# Mutating an antibody Fv against ClpS

The target was ClpS from Gammaproteobacteria, an adapter protein that delivers substrates to the ATP-dependent Clp protease.

Target sequence: MSDRKPSQDSDADLVVESARPKTKRPPQFKVVMHNDDYTPMEFVVEVLQGVFGMPRDKAVQVMLTVHTRGKAVAGTYTAQIAETKTAMANDHARAHQHPLLCTMEQA

Starting antibody Fv: VH: DVQLQESGPGLVKPSQSLSLTCTVTGYSITRGLNWNWIRQFPGNKLEWMGYIFSNGKTKYNPSLKSRISITRDTSKNQFFLQLNSVTTEDTATYYCAILRGDNSYWGQGTLVTVSA VL: DIVLTQSPTIMSVSPGEKVTLTCSASSSVDDNQFYWYQQKPGSSPKVWIYSASNLLSGVPARFSGSGSGTSYSLTISSMEAEDAASYFCLQWNLESWTFGGGTKLELK

Here is the predicted structure of the unmutated complex.
């Protein structure tokens, strides 16, 4: 039977770890977008939509987080997808002469 | 408003090349991220053919890689499909499109028939 | 190469019935890069569900999406006539898009 317990019950009052078989999930990586003083806000929104697949409302929220908090997670992926997304975002920015920088780090 | 419109010959003979143009209005193709060609066969199956990215680099479906070329002319705000050595199995409706997480934009499609 | 398989090719459903459309991947795909498209006759496909489970604005609440890894589904809680269409799953991986073969949903 499916013992699907996808809840993120990490540390609450619920301490039930399922007895499911061990699964081999590849390591996950965050793609982190960093603030700068030169990249236009609308350009950032377009990258979040086009590379990271966000609807506009979420893309605006993430852009504002980058602006106000200095950085934000644009997405979390397996290593190869995170590398590709990071490169696509940075290549697009450089093609438009913007300093926008994405990096990746293990989640 | 972003609009995409496919144009080109509707009939191509076997062994020749299929050439299509996507004309984009309301948005610069250098500003958009990836510009796709997609085709839909009789019987409704969809196939992604490839894209050209904002920096001019291309990525192609491996099944077409030996026959396909996607190029652009940024001064005319157009991008192009060339598919070489066509057969009757290349008969399909061809779309140009931007694929995004929301608000994907597609042209209306153009039927290309490959027939002797 | 990831293959997305949708079966059956055609599904006929009575008004008011629950519909579940499935899409199976040949290897694990990232649910954040998994989508459902709807296509009506004479029109181009359009986004219906993004990131596996998020409805595009304007999509009726009777639709839902779920899944991860290799198994994904689109559910309509109660079939309506306007829901008759072809539904395609698709995913992005390593700069490539892959479409499923589609399921044509018909009203009985």
């Amino acid at each position: 039977m499916s013992d699907r317990k996808p809840s993120q019950d990490s540390d609450a009052d619920l301490v039930v770890e399922s007895a499911r078989p061990k699964t081999k999930r590849p390591p996950q990586f965050k793609v982190v977008m960093h603030n700068d003083d030169y990249t236009p806000m609308e350009f950032v929104v377009e990258v979040l939509q086009g590379v990271f697949g966000m609807p506009r409302d979420k893309a605006v929220q993430v852009m504002l987080t980058v602006h106000t908090r200095g950085k934000a997670v644009a997405g979390t992926y397996t290593a190869q997808i995170a590398e590709t997304k990071t490169a696509m975002a940075n290549d697009h920015a450089r093609a438009h002469q913007h300093p926008l920088l994405c990096t990746m780090e293990q989640a | 408003d972003v609009q995409l419109q496919e144009s080109g010959p509707g009939l191509v003979k076997p062994s020749q090349s299929l050439s299509l143009t996507c004309t984009v209005t309301g948005y610069s193709i250098t500003r958009g991220l990836n510009w796709n060609w997609i085709r839909q066969f009789p019987g409704n199956k969809l196939e992604w053919m490839g894209y050209i990215f904002s920096n001019g680099k291309t990525k192609y479906n491996p099944s077409l890689k030996s026959r396909i070329s996607i190029t652009r002319d940024t001064s005319k705000n157009q991008f192009f499909l060339q598919l070489n050595s066509v057969t009757t199995e290349d008969t399909a409706t061809y779309y140009c499109a931007i694929l995004r997480g929301d608000n994907s934009y597609w042209g209306q499609g153009t039927l290309v028939t490959v027939s002797a | 190469d990831i293959v997305l398989t949708q079966s059956p090719t055609i599904m006929s459903v009575s008004p008011g019935e629950k519909v579940t459309l499935t899409c199976s991947a040949s290897s694990s795909v990232d649910d954040n890069q998994f989508y459902w498209y709807q296509q009506k006759p004479g029109s181009s496909p359009k986004v219906w569900i993004y990131s596996a489970s998020n409805l595009l604005s304007g999509v009726p609440a009777r639709f839902s999406g779920s899944g991860s890894g290799t198994s994904y589904s689109l559910t309509i809680s109660s079939m309506e006539a306007e829901d008759a269409a072809s539904y395609f799953c698709l995913q992005w991986n390593l700069e490539s898009w892959t479409f499923g073969g589609g399921t044509k949903l018909e009203l009985k």

Nothing here was measured experimentally: all structures and binding effects were computational predictions. Binder residues carry H: or L: for the heavy or light chain, and target residues have no prefix. Numbering runs sequentially along each chain and follows no antibody scheme.

The site was largely helical. One stretch ran from Glu46 through Gly50 and Val51 to a loop containing Pro55, and another ran from Tyr77 through Met88 to His96. In the starting model, H:Leu33 and H:Phe53 lay against the patch around Val51, Met88 and His92, while H:Arg31 paired with Glu46. The light chain covered Tyr77, Ile81 and their neighbours.

Each round was built on and compared with the reference, meaning the best design so far.

## Round 1: Leu for H:Phe53, Asn for L:Asp30

In terms of predicted binding, leucine in place of H:Phe53 with asparagine in place of L:Asp30 was a large step backward. The phenylalanine, in CDR-H2, had rested on Met88 and His92, and the aspartate, in CDR-L1, on Tyr77 and Ile81.

The variant could not be placed reliably on the target, so its contacts were unknown. Leucine lacks the flat ring that suits methionine and histidine neighbours, but either mutation could have been responsible. The starting design remained the reference.

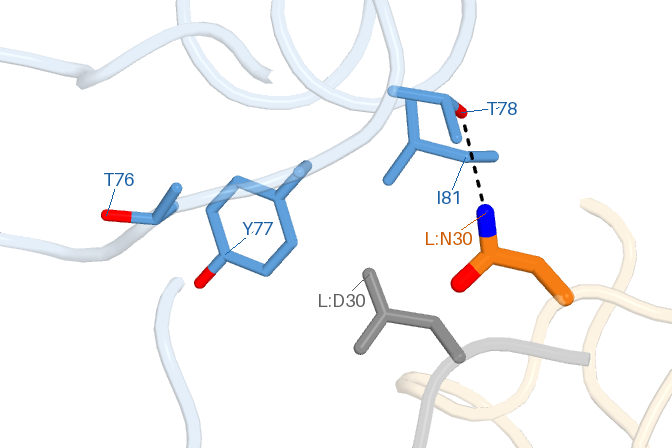
Asparagine in place of L:Asp30 near Tyr77 and Ile81, with the old side chain in gray, the new one in orange and target residues in blue. The close-ups each come from a single predicted structure, whose polar contacts are dashed; the description keeps to bonds found in a majority of the models.

## Round 2: Gln for H:Leu99, Glu for H:Asp102

With glutamine in place of H:Leu99 and glutamate in place of H:Asp102, both in CDR-H3, the Fv was predicted to be a superior binder. Neither residue at H:99 had a lasting target contact. The longer glutamate did what aspartate had done, lying against Pro55 and hydrogen bonding to the Arg56 backbone.

The pose shifted, however. H:Tyr51 reached Met88, and L:Leu94 settled onto Val51 and Met88, while L:Gln33 lost its packing against Lys85 and L:Trp92 left Thr84 and Lys85. Better coverage of the hydrophobic patch may explain the gain. Both mutations were carried forward.

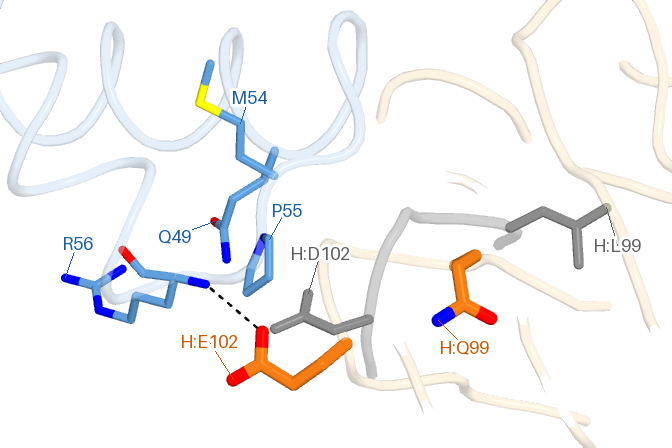
Glutamate in place of H:Asp102 and glutamine in place of H:Leu99, with Gln49, Pro55 and Arg56.

## Round 3: His for H:Arg31, His for L:Tyr35, Asn for L:Leu94

For modelled binding, histidine in place of both H:Arg31 and L:Tyr35, with asparagine in place of L:Leu94, was very harmful. No dependable pose emerged, and the set was dropped.

The arginine had formed a salt bridge with Glu46, which a mostly neutral histidine would struggle to maintain. In CDR-L3, polar asparagine seemed a poor match for Val51 and Met88, where the leucine had sat. L:Tyr35 had only grazed Gly53, making it a less obvious suspect.

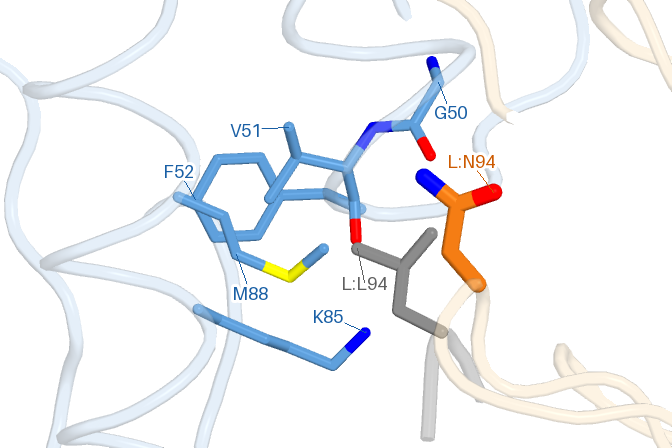
Asparagine in place of L:Leu94, laid onto the reference pose beside Val51, Phe52 and Met88.

## Round 4: Asn for H:Tyr27, Leu for L:Asp30, Asp for L:Tyr50

With asparagine in place of H:Tyr27, leucine in place of L:Asp30 and aspartate in place of L:Tyr50, the Fv was expected to bind far less tightly. H:Tyr27 had merely brushed Glu46, as L:Asp30 had Tyr77, whereas the framework residue L:Tyr50 had leaned on Pro55.

Aromatic rings pair well with proline, and a small charged group would offer little equivalent surface. Without a trustworthy pose, that explanation stayed tentative. The reference was unchanged.

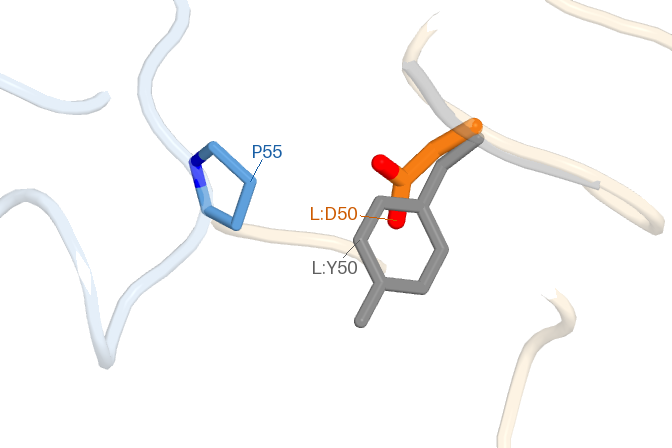
Aspartate in place of L:Tyr50, laid onto the reference pose next to Pro55.

## Round 5: Arg for H:Tyr51, Tyr for L:Asn32, Phe for L:Tyr50

The prediction for arginine in place of H:Tyr51, tyrosine in place of L:Asn32 and phenylalanine in place of L:Tyr50 was a major setback. The variant had no clear binding position and was discarded.

Arginine put a charge where tyrosine had covered Met88, and a bulky ring at L:32 may have crowded Gly53 and Lys58, which asparagine had only skimmed. Phenylalanine preserved the ring that had met Pro55, though its own effect could not be separated.

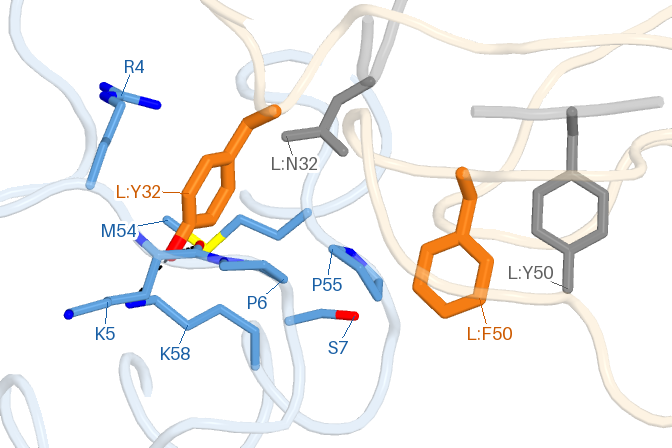
Tyrosine in place of L:Asn32 and phenylalanine in place of L:Tyr50, with Arg4 through Ser7, Met54, Pro55 and Lys58.

## Round 6: Phe for H:Leu33, Ser for L:Asn32

For this binder, phenylalanine in place of H:Leu33 with serine in place of L:Asn32 was computed to be roughly binding-neutral. The larger CDR-H1 side chain kept leucine's contacts with Gly50, Val51 and His92 and extended to Glu46 and Val47. Serine gave up the faint contacts with Gly53 and Lys58.

Nearby, H:Tyr51 came off Met88, H:Phe53 came off His92, and H:Lys57 lost a salt bridge with Asp91. These losses may have cancelled the extra packing. Neither mutation was kept.

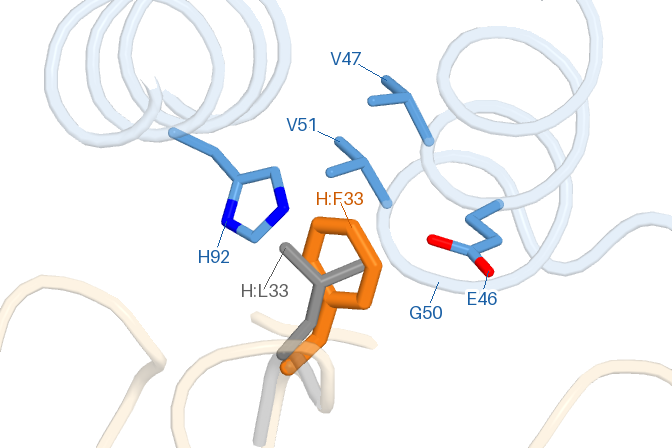
Phenylalanine in place of H:Leu33, with Glu46, Val47, Gly50, Val51 and His92.

## Round 7: Lys for H:Asn34, Val for L:Tyr50, Ile for L:Ser51

Lysine in place of H:Asn34, valine in place of L:Tyr50 and isoleucine in place of L:Ser51 took predicted binding a long step back from the reference. The pose became uncertain, and all were dropped.

H:Asn34 had sat at the edge of Met88, plausibly an awkward place for a long, charged side chain. Beside Pro55, branched aliphatic residues replaced the tyrosine ring and a serine that had only just reached it, and they may have fitted the proline poorly.

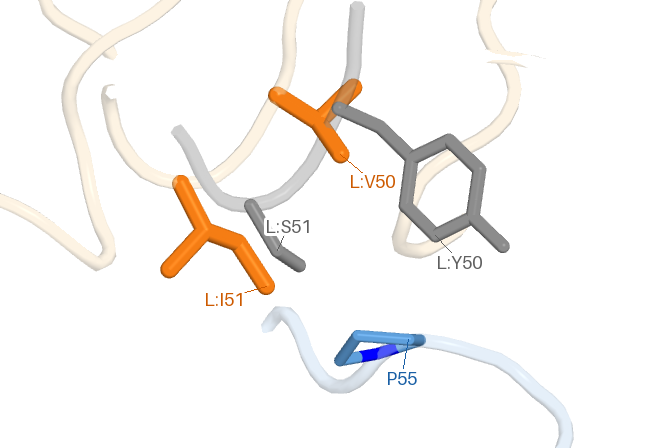
Isoleucine in place of L:Ser51 and valine in place of L:Tyr50, with Pro55.

## Round 8: His for H:Phe53, Tyr for H:Ser54, Ser for L:Asn32

With histidine in place of H:Phe53, tyrosine in place of H:Ser54 and serine in place of L:Asn32, the Fv was modelled as a far inferior binder. It found no convincing pose and was set aside.

Histidine offered a smaller, more polar ring to Met88 and His92, and tyrosine was probably too long to reproduce serine's hydrogen bond to His92. The light-chain mutation, near Gly53 and Lys58, had been tolerated in round 6, so suspicion fell on the CDR-H2 pair.

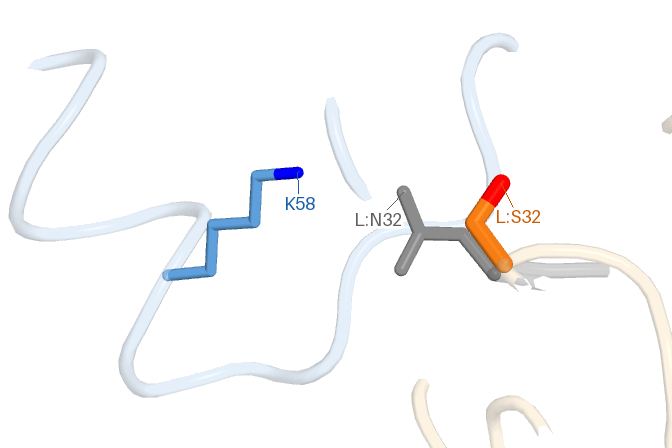
Serine in place of L:Asn32, laid onto the reference pose near Lys58.

## Round 9: Tyr for H:Arg100, Asp for H:Glu102, Glu for L:Asp31

For predicted binding, tyrosine in place of H:Arg100, aspartate in place of H:Glu102 and glutamate in place of L:Asp31 were together largely inconsequential. The tyrosine traded a salt bridge with Glu46 for a glancing contact with Gln49. Aspartate stayed against Pro55 but lacked the hydrogen bond to the Arg56 backbone, and L:31 had no stable contact in either form.

The contacts did not explain why these losses cost so little, although Glu46 still had H:Arg31 as a partner. The reference stood.

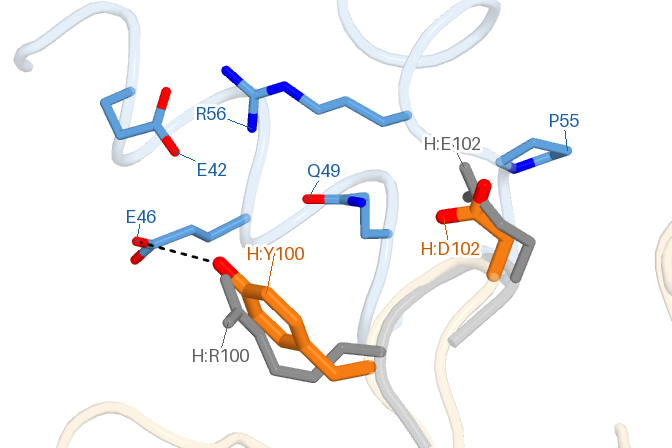
Aspartate in place of H:Glu102 and tyrosine in place of H:Arg100, with Glu46, Gln49, Pro55 and Arg56.

## Round 10: Arg for H:Lys59, Asp for L:Asn32, Arg for L:Asn54

With arginine in place of H:Lys59, aspartate in place of L:Asn32 and arginine in place of L:Asn54, the Fv was expected to bind more tightly. L:Asp32 turned a marginal contact with Lys58 into a salt bridge. In CDR-L2, L:Arg54 formed another with Asp57, where the shorter asparagine had held nothing. H:59 made no consistent contact before or after.

Matching the adjacent, opposite charges of Asp57 and Lys58 was a likely source of the gain, though this round could not apportion it. All three mutations entered the reference.

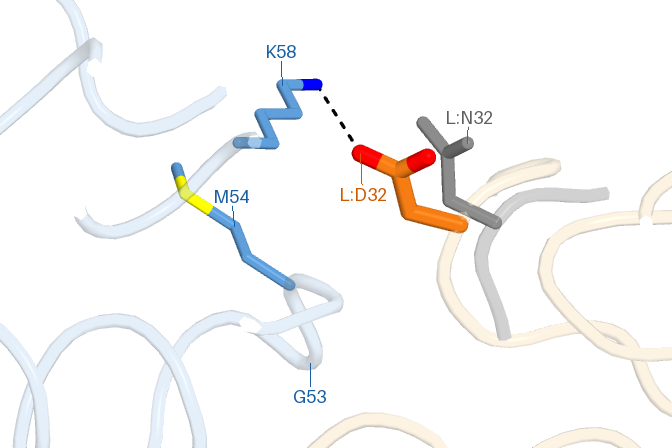
Aspartate in place of L:Asn32, with Gly53, Met54 and Lys58.

## Round 11: Tyr for H:Phe53, Gly for H:Asn55, Gln for L:Leu56

The computed verdict on tyrosine in place of H:Phe53, glycine in place of H:Asn55 and glutamine in place of L:Leu56 was an improvement. Tyrosine preserved the ring contact with Met88, glycine removed a slight touch on Asp91, and L:56 remained without a target partner.

Elsewhere, H:Leu33 reached Met88 and H:Gly101 formed a backbone-to-backbone hydrogen bond with Gln49. The benefit may therefore have been indirect, through better seating of the heavy-chain loops. The whole set was retained.

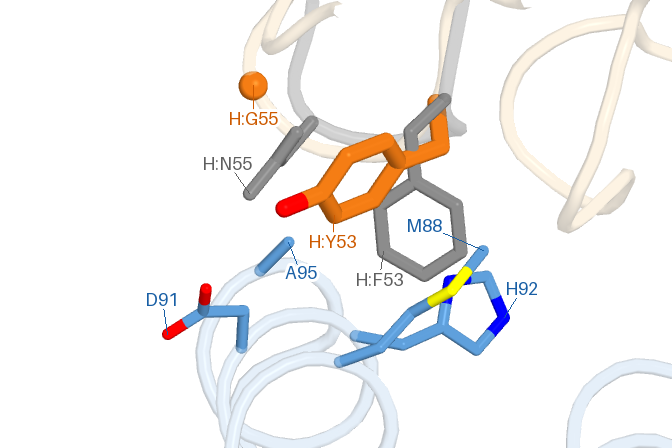
Tyrosine in place of H:Phe53 and glycine in place of H:Asn55, with Met88, Asp91, His92 and Ala95.

## Round 12: His for H:Tyr53, Ile for H:Lys57, Asn for L:Gln33

Histidine in place of H:Tyr53, isoleucine in place of H:Lys57 and asparagine in place of L:Gln33 severely hindered predicted binding. No reliable complex was obtained, and the reference stayed.

Each mutation disturbed an existing contact. The ring on Met88 shrank, and uncharged isoleucine could not replace lysine's salt bridge with Asp91. L:Gln33 had lain along Phe52 and Gly53 while hydrogen bonding to Lys85, a span that asparagine may have been too short to cover.

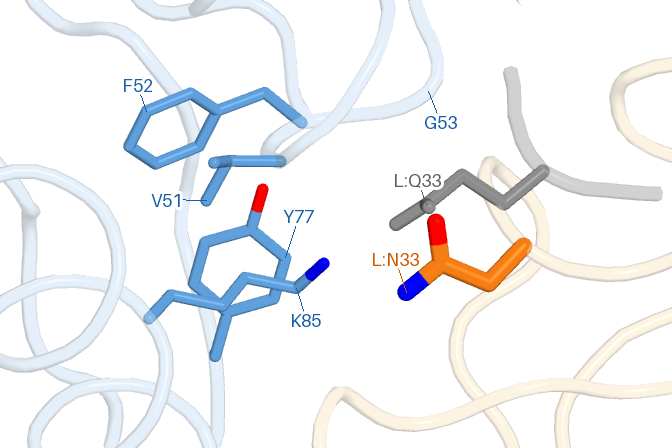
Asparagine in place of L:Gln33, with Val51, Phe52, Gly53, Tyr77 and Lys85.

## Round 13: Asn for H:Thr30, Asn for L:Asp32

In terms of modelled binding, asparagine in place of both H:Thr30 and L:Asp32 was neither a clear gain nor a clear loss. H:30 kept its hydrogen bond to His96, understandably so, since the bond used its backbone.

At L:32, the salt bridge with Lys58 gave way to light contacts with Phe52, Gly53, Met54 and Lys58, and H:Leu33 also slipped off Met88. This suggested that the Lys58 bridge was not essential to the gain in round 10. Neither mutation was adopted.

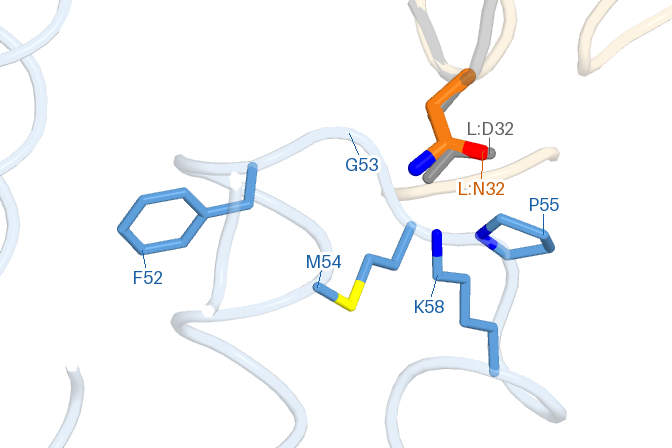
Asparagine in place of L:Asp32, with Phe52, Gly53, Met54 and Lys58.

## Round 14: Asp for H:Glu102, Asn for L:Tyr35

With aspartate in place of H:Glu102 and asparagine in place of L:Tyr35, the Fv was predicted to be a stronger binder. Aspartate held on to Pro55 and the Arg56 backbone and added a hydrogen bond to Gln49. L:35 lost its slight contact with Gly53.

H:Asn34 and L:Gln33 gained hydrogen bonds to the backbones of Gly50 and Val51, respectively, and H:Tyr53 met Asp91. Packing was lost between H:Leu33 and Met88, L:Tyr50 and Pro55, and L:Trp92 and Gly50.

Aspartate had shown no advantage in rounds 2 and 9, so context probably mattered, perhaps including the room freed at L:35. Both mutations were kept.

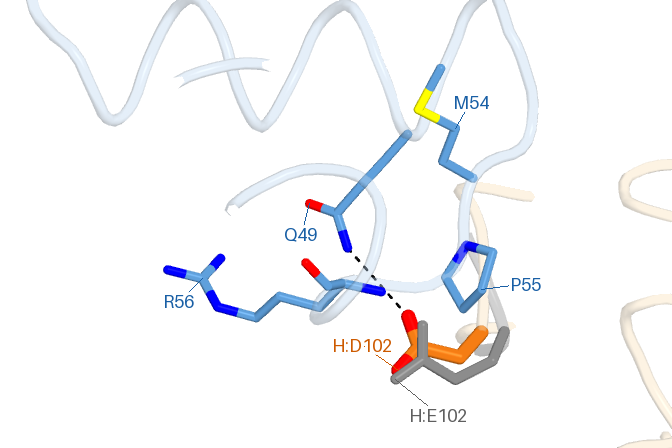
Aspartate in place of H:Glu102, with Gln49, Met54, Pro55 and Arg56.

## Round 15: Lys for H:Arg31, Ile for H:Tyr53, Gly for H:Asp102

For computed binding, the combination of lysine in place of H:Arg31, isoleucine in place of H:Tyr53 and glycine in place of H:Asp102 was harmful. Despite its charge, lysine lost the Glu46 salt bridge and only brushed His92, although H:Arg100 picked up Glu46.

Isoleucine still covered Met88 but lost tyrosine's packing and hydrogen bond with Asp91. Glycine gave up the bonds to Gln49 and Arg56 and scarcely reached Met54 and Pro55. Packing of H:Lys57 on Asp91 and L:Asn93 on Ile81 also disappeared. The thinner polar network probably contributed to the decline, and the set was rejected.

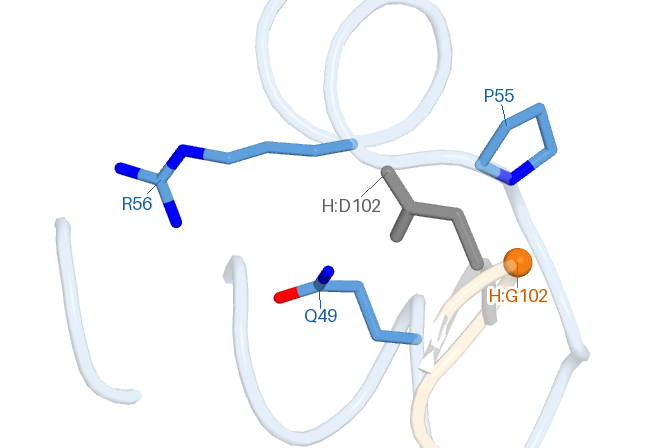
Glycine in place of H:Asp102, with Gln49, Pro55 and Arg56.

## The final design

The best design came from round 14. It was predicted to bind far better than the start, and its interface was modelled with confidence. It carried H:Tyr53, H:Gly55, H:Arg59, H:Gln99, L:Asp32, L:Asn35, L:Arg54 and L:Gln56, while H:102 had returned to its original aspartate.

Final Fv: VH: DVQLQESGPGLVKPSQSLSLTCTVTGYSITRGLNWNWIRQFPGNKLEWMGYIYSGGKTRYNPSLKSRISITRDTSKNQFFLQLNSVTTEDTATYYCAIQRGDNSYWGQGTLVTVSA VL: DIVLTQSPTIMSVSPGEKVTLTCSASSSVDDDQFNWYQQKPGSSPKVWIYSASRLQSGVPARFSGSGSGTSYSLTISSMEAEDAASYFCLQWNLESWTFGGGTKLELK

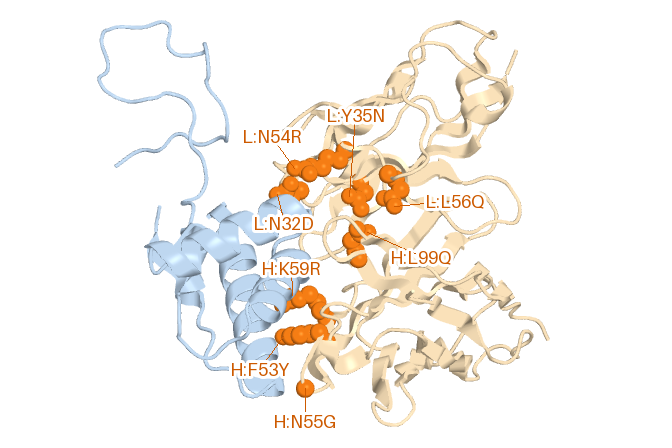
The final complex, with ClpS in pale blue, the Fv in pale orange and side chains that differ from the start as orange spheres.

## What ClpS wants from a binder

The predictions favored a hydrophobic centre over Val51, Met88 and His92, supplied by H:Leu33, L:Leu94, H:Tyr51 and a six-membered aromatic ring at H:53. Tyrosine there could also hydrogen bond to Asp91.

Around that centre, they favored complementary charges: H:Arg31 for Glu46, H:Lys57 for Asp91 and L:Arg54 for Asp57, with L:Asp32 for Lys58 apparently optional. They also favored an acidic side chain at H:102 beside Pro55 and Arg56, and amides at H:34 and L:33 to meet the target backbone.

Mutations always came in groups, so the warnings were inferences. The predictions argued against putting charged or small polar residues in place of those covering Met88, replacing H:Arg31, or stripping H:102 of its side chain. Every set that altered L:Tyr50 also fared badly, even though its packing on Pro55 appeared dispensable, so keeping that tyrosine was the safer choice.